# Recognizing an arginine-rich edge: a minibinder against ribosomal protein uL23

The target is uL23, a large ribosomal subunit protein from the Terrabacteria group; the sequence used here may be one domain of it. In the ribosome, uL23 sits beside the exit of the tunnel through which new proteins emerge.

Target sequence: MHWRDIIRRPVVTEKSNLLADLNNQYTFVVHPRANKMQVKQAIELAWPNVRVEKIRIANMPAKRARRLRRVTIRKDGWKKAIVTLQPGNRIDLFEGV

The binder is a minibinder of 79 residues.

Starting design: SLEEAKRRLRELYRRYARAGGKLIEFRFEGRTYRARVVMLMFMKDGVWAVLRDRGELRYFWLEERDIIELVRAIERALQ

Predicted complex (target, then binder):
């Protein structure tokens, strides 16, 4: 599985930004079948100067959509990886507005 | 080159953020998005761009050509 298939996109929230600033922890949406080792390898390939210390995986539940008695899933469930980098390692990102 | 495009975008984004993150018109894969850039994540093979379109976040994986398009869109907004 190519690393681009594993790391789908960053998670951008007020909490994820705070974790990056304070704890050197970065949050990503990852492939539903990815494991910790695949995520680690993908991160280190995407940022060759970065070493991963720890990864937490969480499966996030689908969000509901209620229109009629028929329930349609508006947001699919997804897998989240919270990646802790070794001290002194950083991911190059810009946040602003 | 990819690295040059990334460097131009990095430099330009600092100006963009200081200017308050103006609305841009960004062309991507045949569609035009009117949105504000809220995050750039620079990776070896490209850039993740996160744009806000009327309260929704949109995620774009940008290769060299797309980075150049984003640079142009920001430059137009900063004129």

The starting design meets the target along one face. Binder strand 2 runs beside the target's strand residues L93 to E95, with backbone hydrogen bonds from V38 to target G96 and from L40 to target F94. On helix 1, R10 forms a salt bridge with target D92, while Y13 and R14 rest on target F94. The loop from F42 to D45 reaches target W3 and the stretch from A46 to P48. Strands 3 and 4 bring W48, Y59 and W61 over the target's R4, R8, R9 and P10, and V50 and L57 over its V12.

Every structure and every effect described here is computed, judged from the modelled interface, and none has been measured.

## 1. W61->Y

If the starting binder is edited by W61->Y, it is predicted to bind the target more strongly, and Y61 enters the working design. Residue 61 lies on binder strand 4, against target R4. The old tryptophan packs there and so does the smaller tyrosine, which also brings a hydroxyl group. The contacts are the same before and after, so they do not explain the gain.

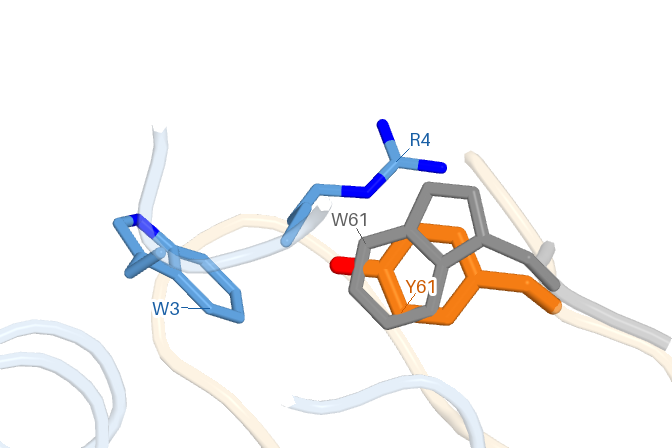
The W61->Y swap beside target W3 and R4, with the old side chain in gray, the new one in orange and the target's residues in blue. Each close-up shows one of several predicted models, with close polar atoms joined by dashes; the text goes by what most predictions agree on, which may be fewer bonds.

## 2. Y59->M

Predicted binding of the binder after Y59->M is worse than that of the working design, which stays unchanged. Y59, also on binder strand 4, packs on target R9 and hydrogen-bonds to it. Methionine is nonpolar and cannot replace that bond through its side chain, and the model does not place it reliably. The lost polar contact with an arginine probably accounts for at least part of the drop.

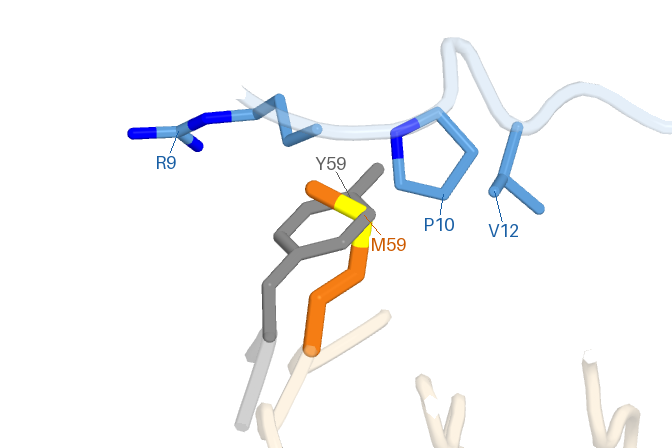
The Y59->M swap, shown with target R9, P10 and V12.

## 3. W48->E

Once W48->E is in the sequence, computed affinity is far lower, and the swap is dropped. On binder strand 3, W48 spreads across target R8, R9 and P10. Glutamate might be expected to suit two arginines, yet its position in the model is unreliable and none of the tryptophan's packing can be counted on. The likely inference is that a broad nonpolar surface matters more here than a negative charge.

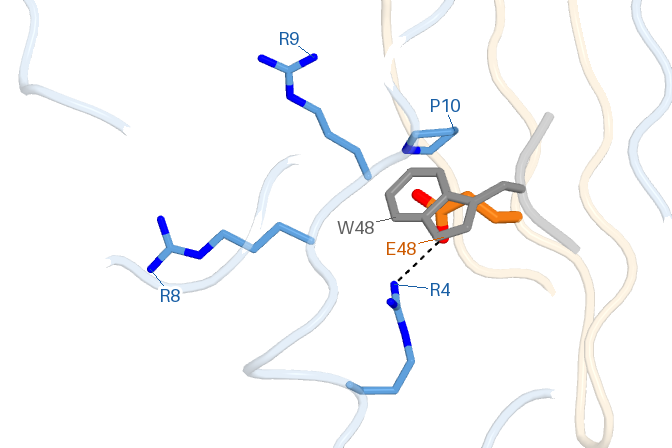
The W48->E swap, shown with target R4, R8, R9 and P10.

## 4. R10->F

If the working design is edited by R10->F, it is expected to bind the target less strongly, so R10 stays. This helix 1 residue does two jobs: it forms a salt bridge with target D92 and packs on target F94. Phenylalanine keeps the second contact and loses the first. Since the packing survives, the missing charge pair is the probable reason for the decline.

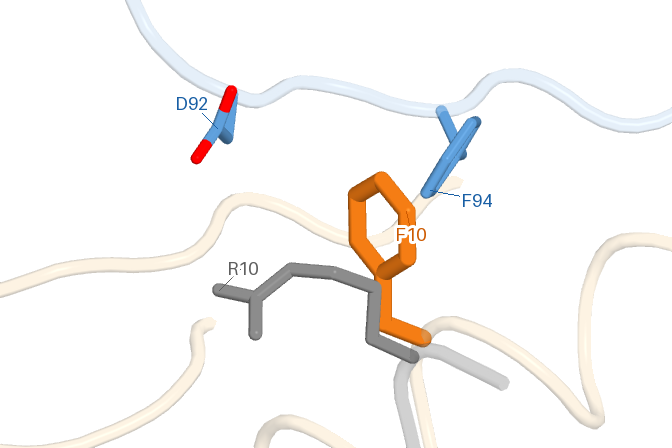
The R10->F swap, shown with target D92 and F94.

## 5. D45->E

Predicted binding after D45->E is better than that of the working design, and E45 is carried forward. In the binder's loop, D45 packs on target W3. The longer glutamate makes only light contact with target H2 and W3, while M39 on strand 2 gains packing against target E95. The direct contacts are no stronger, so the improvement is not clearly explained. Both side chains are acidic, which may suit a neighborhood containing target R4.

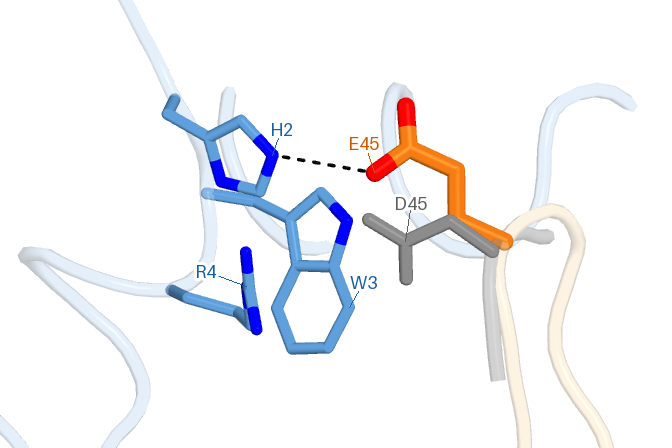
The D45->E swap, shown with target H2, W3 and R4.

## 6. V38->Y

Once V38->Y is in the sequence, affinity is predicted to be about the same, and the working design keeps V38. This strand 2 residue lies lightly along target F94, E95 and G96. Tyrosine packs on target V12 and has a backbone hydrogen bond with G96. Around it, E45 gains packing on W3 and Y59 on V12, but V50 loses its own hold on V12. The larger side chain seems mostly to redistribute contacts.

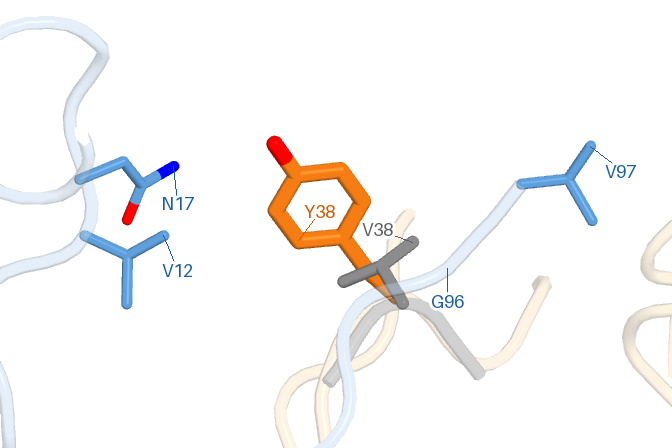
The V38->Y swap, shown with target V12, N17, G96 and V97.

## 7. L40->W

If the working design is edited by L40->W, it is predicted to bind the target about as strongly, and L40 is retained. In both versions the backbone of residue 40, on strand 2, hydrogen-bonds with that of target F94. Tryptophan adds packing on F94, but binder R14 loses its contact with the same phenylalanine and M39 leaves target E95. The side chain of Y13 shifts its hydrogen bond from the backbone of G96 to that of E95. Gains and losses appear to offset each other.

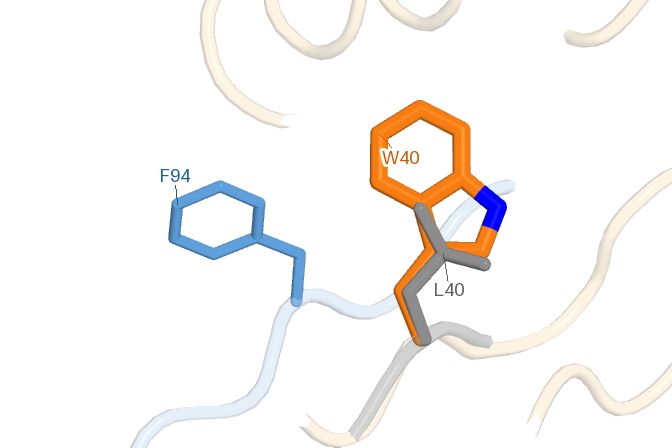
The L40->W swap, shown with target F94.

## 8. M43->R

Predicted binding after M43->R is far worse than that of the working design, and the swap is not kept. M43 sits in the binder's loop, packed on target W3 and W47. The model gives the arginine no dependable position there. A plausible reading is that a charged side chain is a poor replacement for a nonpolar one between two tryptophans, with target R4 and R8 nearby to repel it.

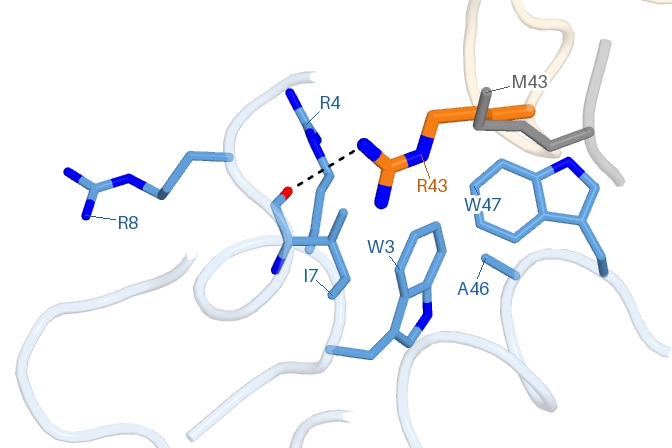
The M43->R swap, shown with target W3, R4, I7, R8, A46 and W47.

## 9. M43->P

Once M43->P is in the sequence, computed affinity is higher, and P43 joins the working design. The compact, nonpolar proline keeps the packing on target W3 and W47 and adds target A46. Elsewhere, Y59 gains contact with target V12. Keeping this loop position nonpolar while touching one more target residue probably helps.

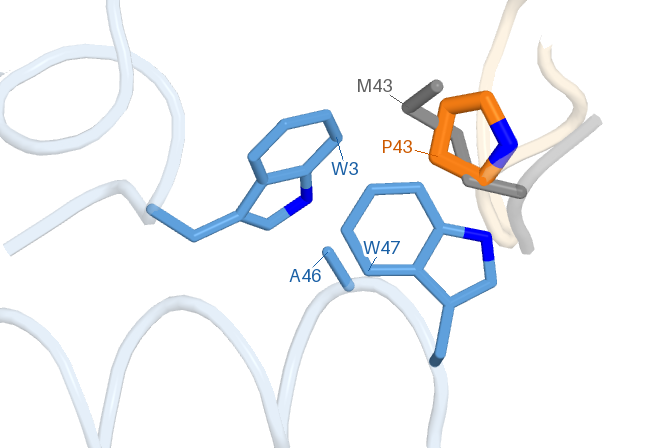
The M43->P swap, shown with target W3, A46 and W47.

## 10. W48->F/D53->E

If the working design is edited by W48->F/D53->E, it is predicted to bind the target more strongly, and both swaps are carried forward. On strand 3, W48 now packs on target W3, I7, R8, R9, P10 and W47. F48 holds W3, R8, R9 and P10 with a smaller aromatic ring. Residue 53 has no steady target contact before or after. M39 gains P10, while Y59 loses V12. Nothing here separates the two swaps, so neither can be credited alone.

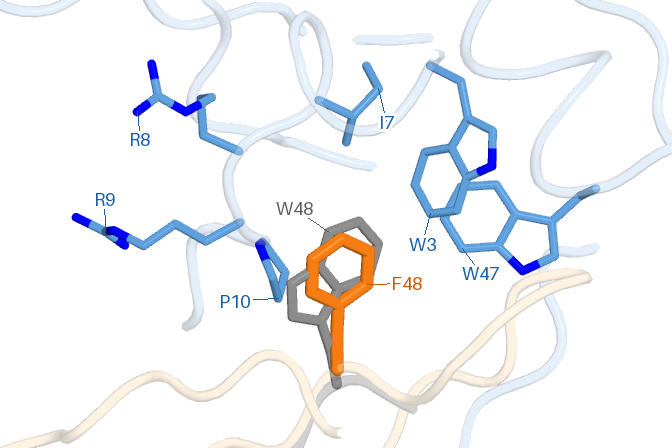
The W48->F swap, shown with target W3, I7, R8, R9, P10 and W47.

## 11. K44->A

Predicted binding after K44->A is on par with that of the working design, which keeps K44. This loop residue has a backbone hydrogen bond with target A46, and its side chain packs on target P48. Alanine preserves the first and gives up the second. The lysine side chain therefore seems to contribute little.

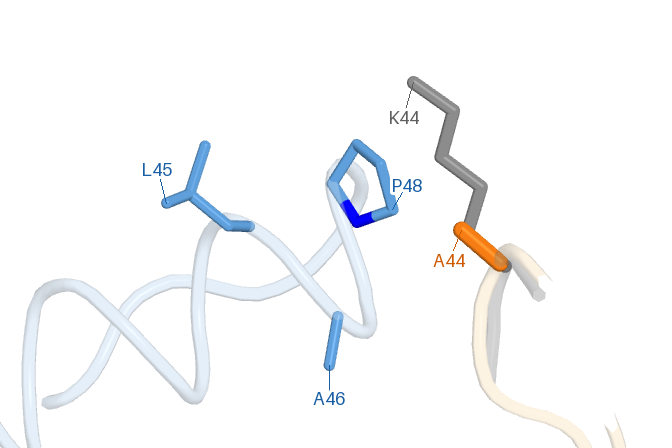
The K44->A swap, shown with target L45, A46 and P48.

## 12. L12->A

Once L12->A is in the sequence, affinity is predicted to be higher, and A12 enters the working design. Residue 12 is on helix 1 but has no steady contact with the target, as leucine or as alanine. Next to it, the side chain of Y13 gains a hydrogen bond to the backbone of target E95 but loses packing on that residue, and R14 loses target F94. These mixed changes do not explain the gain.

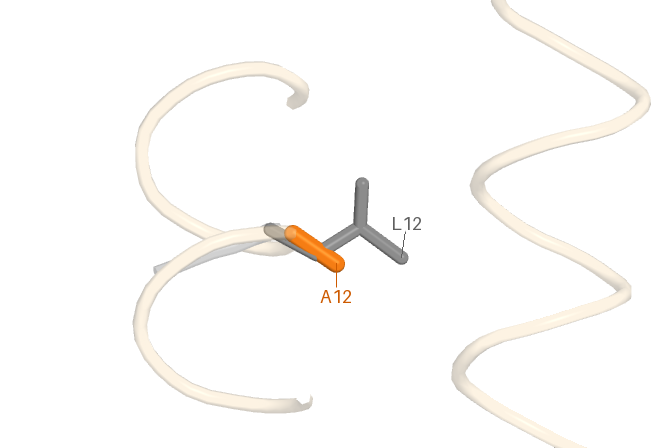
The L12->A swap, with no target residue close enough to be drawn.

## 13. L40->R

If the working design is edited by L40->R, it is predicted to bind the target far less strongly, so L40 stays. The backbone hydrogen bond with target F94 survives, and the arginine even packs on that residue. Meanwhile R10 loses its packing on F94, and F42 loses its packing on D92. Those losses look modest beside so large a drop; a positive charge in a place that accepts leucine or tryptophan may be part of the cause.

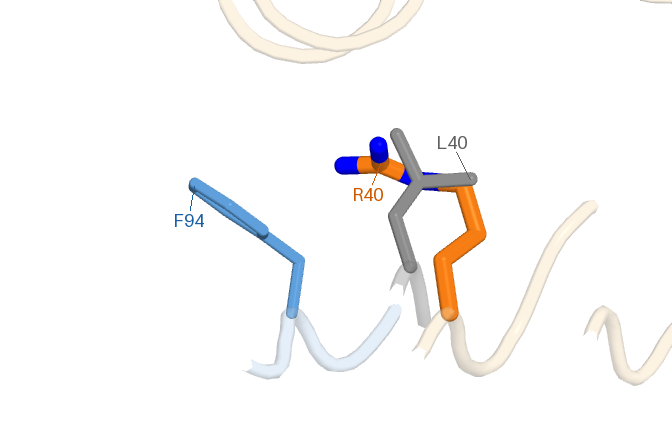
The L40->R swap, shown with target F94.

## 14. E45->V

Predicted binding after E45->V is worse than that of the working design, which retains E45. Both side chains only graze target W3. With valine, F48 loses packing on target R8 and Y61 loses it on W3. Since direct contact hardly changes, the loss of negative charge near the target's arginines is a reasonable, unproven explanation.

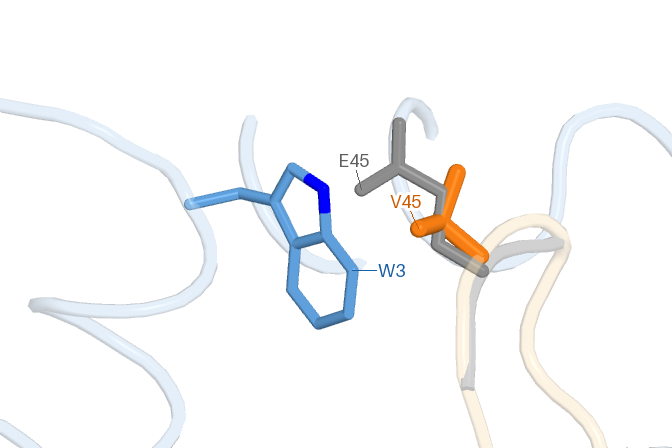
The E45->V swap, shown with target W3.

## 15. M41->I

Once M41->I is in the sequence, computed affinity is about unchanged, and M41 remains. This strand 2 residue packs on target P10, F28, W47, I91 and L93. Isoleucine keeps P10, W47 and L93 but gives up F28 and I91, and M39 loses P10. The site apparently tolerates another nonpolar side chain of similar size, even with fewer contacts.

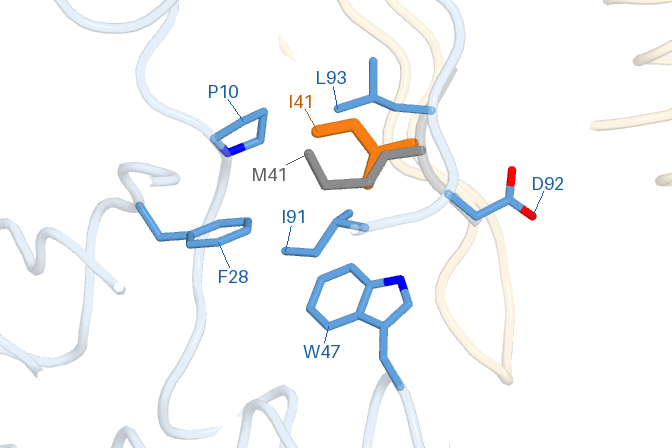
The M41->I swap, shown with target P10, F28, W47, I91, D92 and L93.

## 16. E45->K/F48->M

If the working design is edited by E45->K/F48->M, it is predicted to bind the target less strongly, and neither swap is kept. K45 has no steady contact with the target. M48 packs on target R9 and W47, whereas F48 covers W3, I7, R8, R9 and P10. V50 gains P10, but M41 loses I91 and L57 loses V12. A reversed charge and a lost aromatic ring could each contribute; the variant cannot apportion the blame.

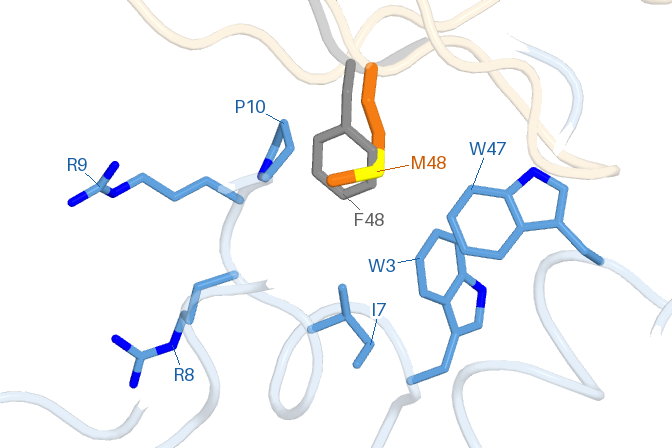
The F48->M swap, shown with target W3, I7, R8, R9, P10 and W47.

## 17. E45->R/Y61->F

Predicted binding after E45->R/Y61->F is worse than that of the working design, so E45 and Y61 both stay. R45 lightly touches target H2 and W3. F61 keeps the packing of Y61 on W3 and R4 but lacks its hydroxyl. Farther away, F42 loses D92, K44 loses P48 and F48 loses R8. Positive charge near the target's arginines may be unfavorable, but the two effects remain entangled.

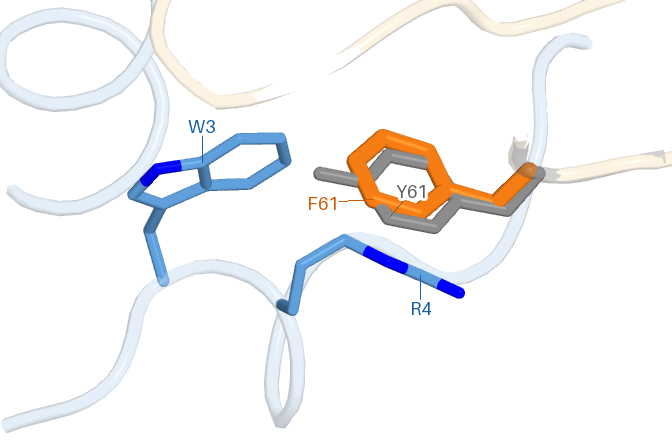
The Y61->F swap, shown with target W3 and R4.

## 18. M39->A

Once M39->A is in the sequence, affinity is predicted to be lower, and M39 is kept. On strand 2, M39 packs on target P10 and V12; the much smaller alanine reaches only V12. Y13 gains packing on E95 and R14 on F94, but F48 loses I7 and L57 loses V12. Lost nonpolar surface is the likely reason.

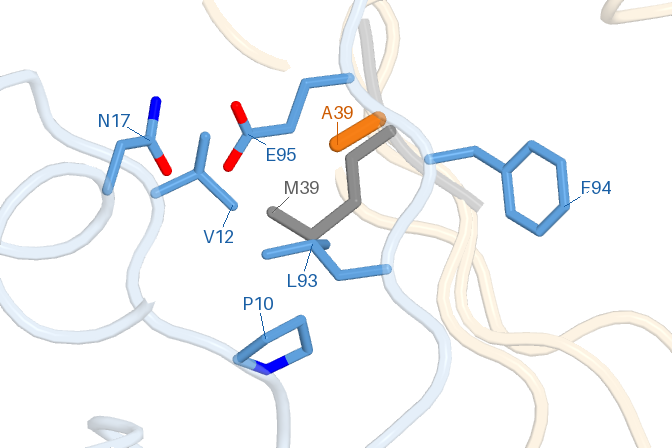
The M39->A swap, shown with target P10, V12, N17, L93, F94 and E95.

## The best design

The best design is the working design reached with L12->A. It carries W61->Y, D45->E, M43->P, W48->F, D53->E and L12->A, and its predicted binding is far better than that of the starting design.

Final design: SLEEAKRRLREAYRRYARAGGKLIEFRFEGRTYRARVVMLMFPKEGVFAVLRERGELRYFYLEERDIIELVRAIERALQ

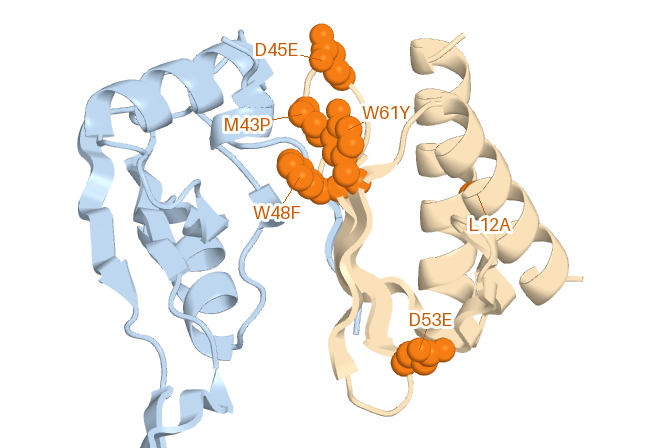
The whole final complex, with the target in pale blue, the binder in pale orange and the side chains that differ from the start as orange spheres.

## What this target wants from a binder

The predictions favor a strand laid along target L93 to G96, with nonpolar side chains beside it. At binder position 40, leucine and tryptophan serve about equally, while arginine is strongly disfavored even with the backbone bond intact. Position 41 accepts methionine or isoleucine, and position 39 favors methionine over alanine. Position 38 tolerates valine or tyrosine.

Over the target's R8, R9 and P10, position 48 favors a broad aromatic side chain. Glutamate is much worse there; phenylalanine and methionine were each tried alongside another swap, so their ranking is less certain. Position 59 favors tyrosine over methionine. Its hydrogen bond to R9 appears in the starting model but not the final one, where packing remains.

Near target W3 and W47, position 43 favors compact, nonpolar proline and should not carry arginine. Position 45 favors glutamate, over aspartate and over valine; lysine and arginine also fare worse, though only in paired swaps. At position 61, tyrosine is preferred to tryptophan, and the case against phenylalanine is similarly confounded.

On helix 1, R10 is worth keeping for its charge pairing with target D92. The lysine side chain at position 44 looks dispensable. The benefit of alanine at position 12, away from the interface, is a reminder that contacts alone do not account for every predicted gain.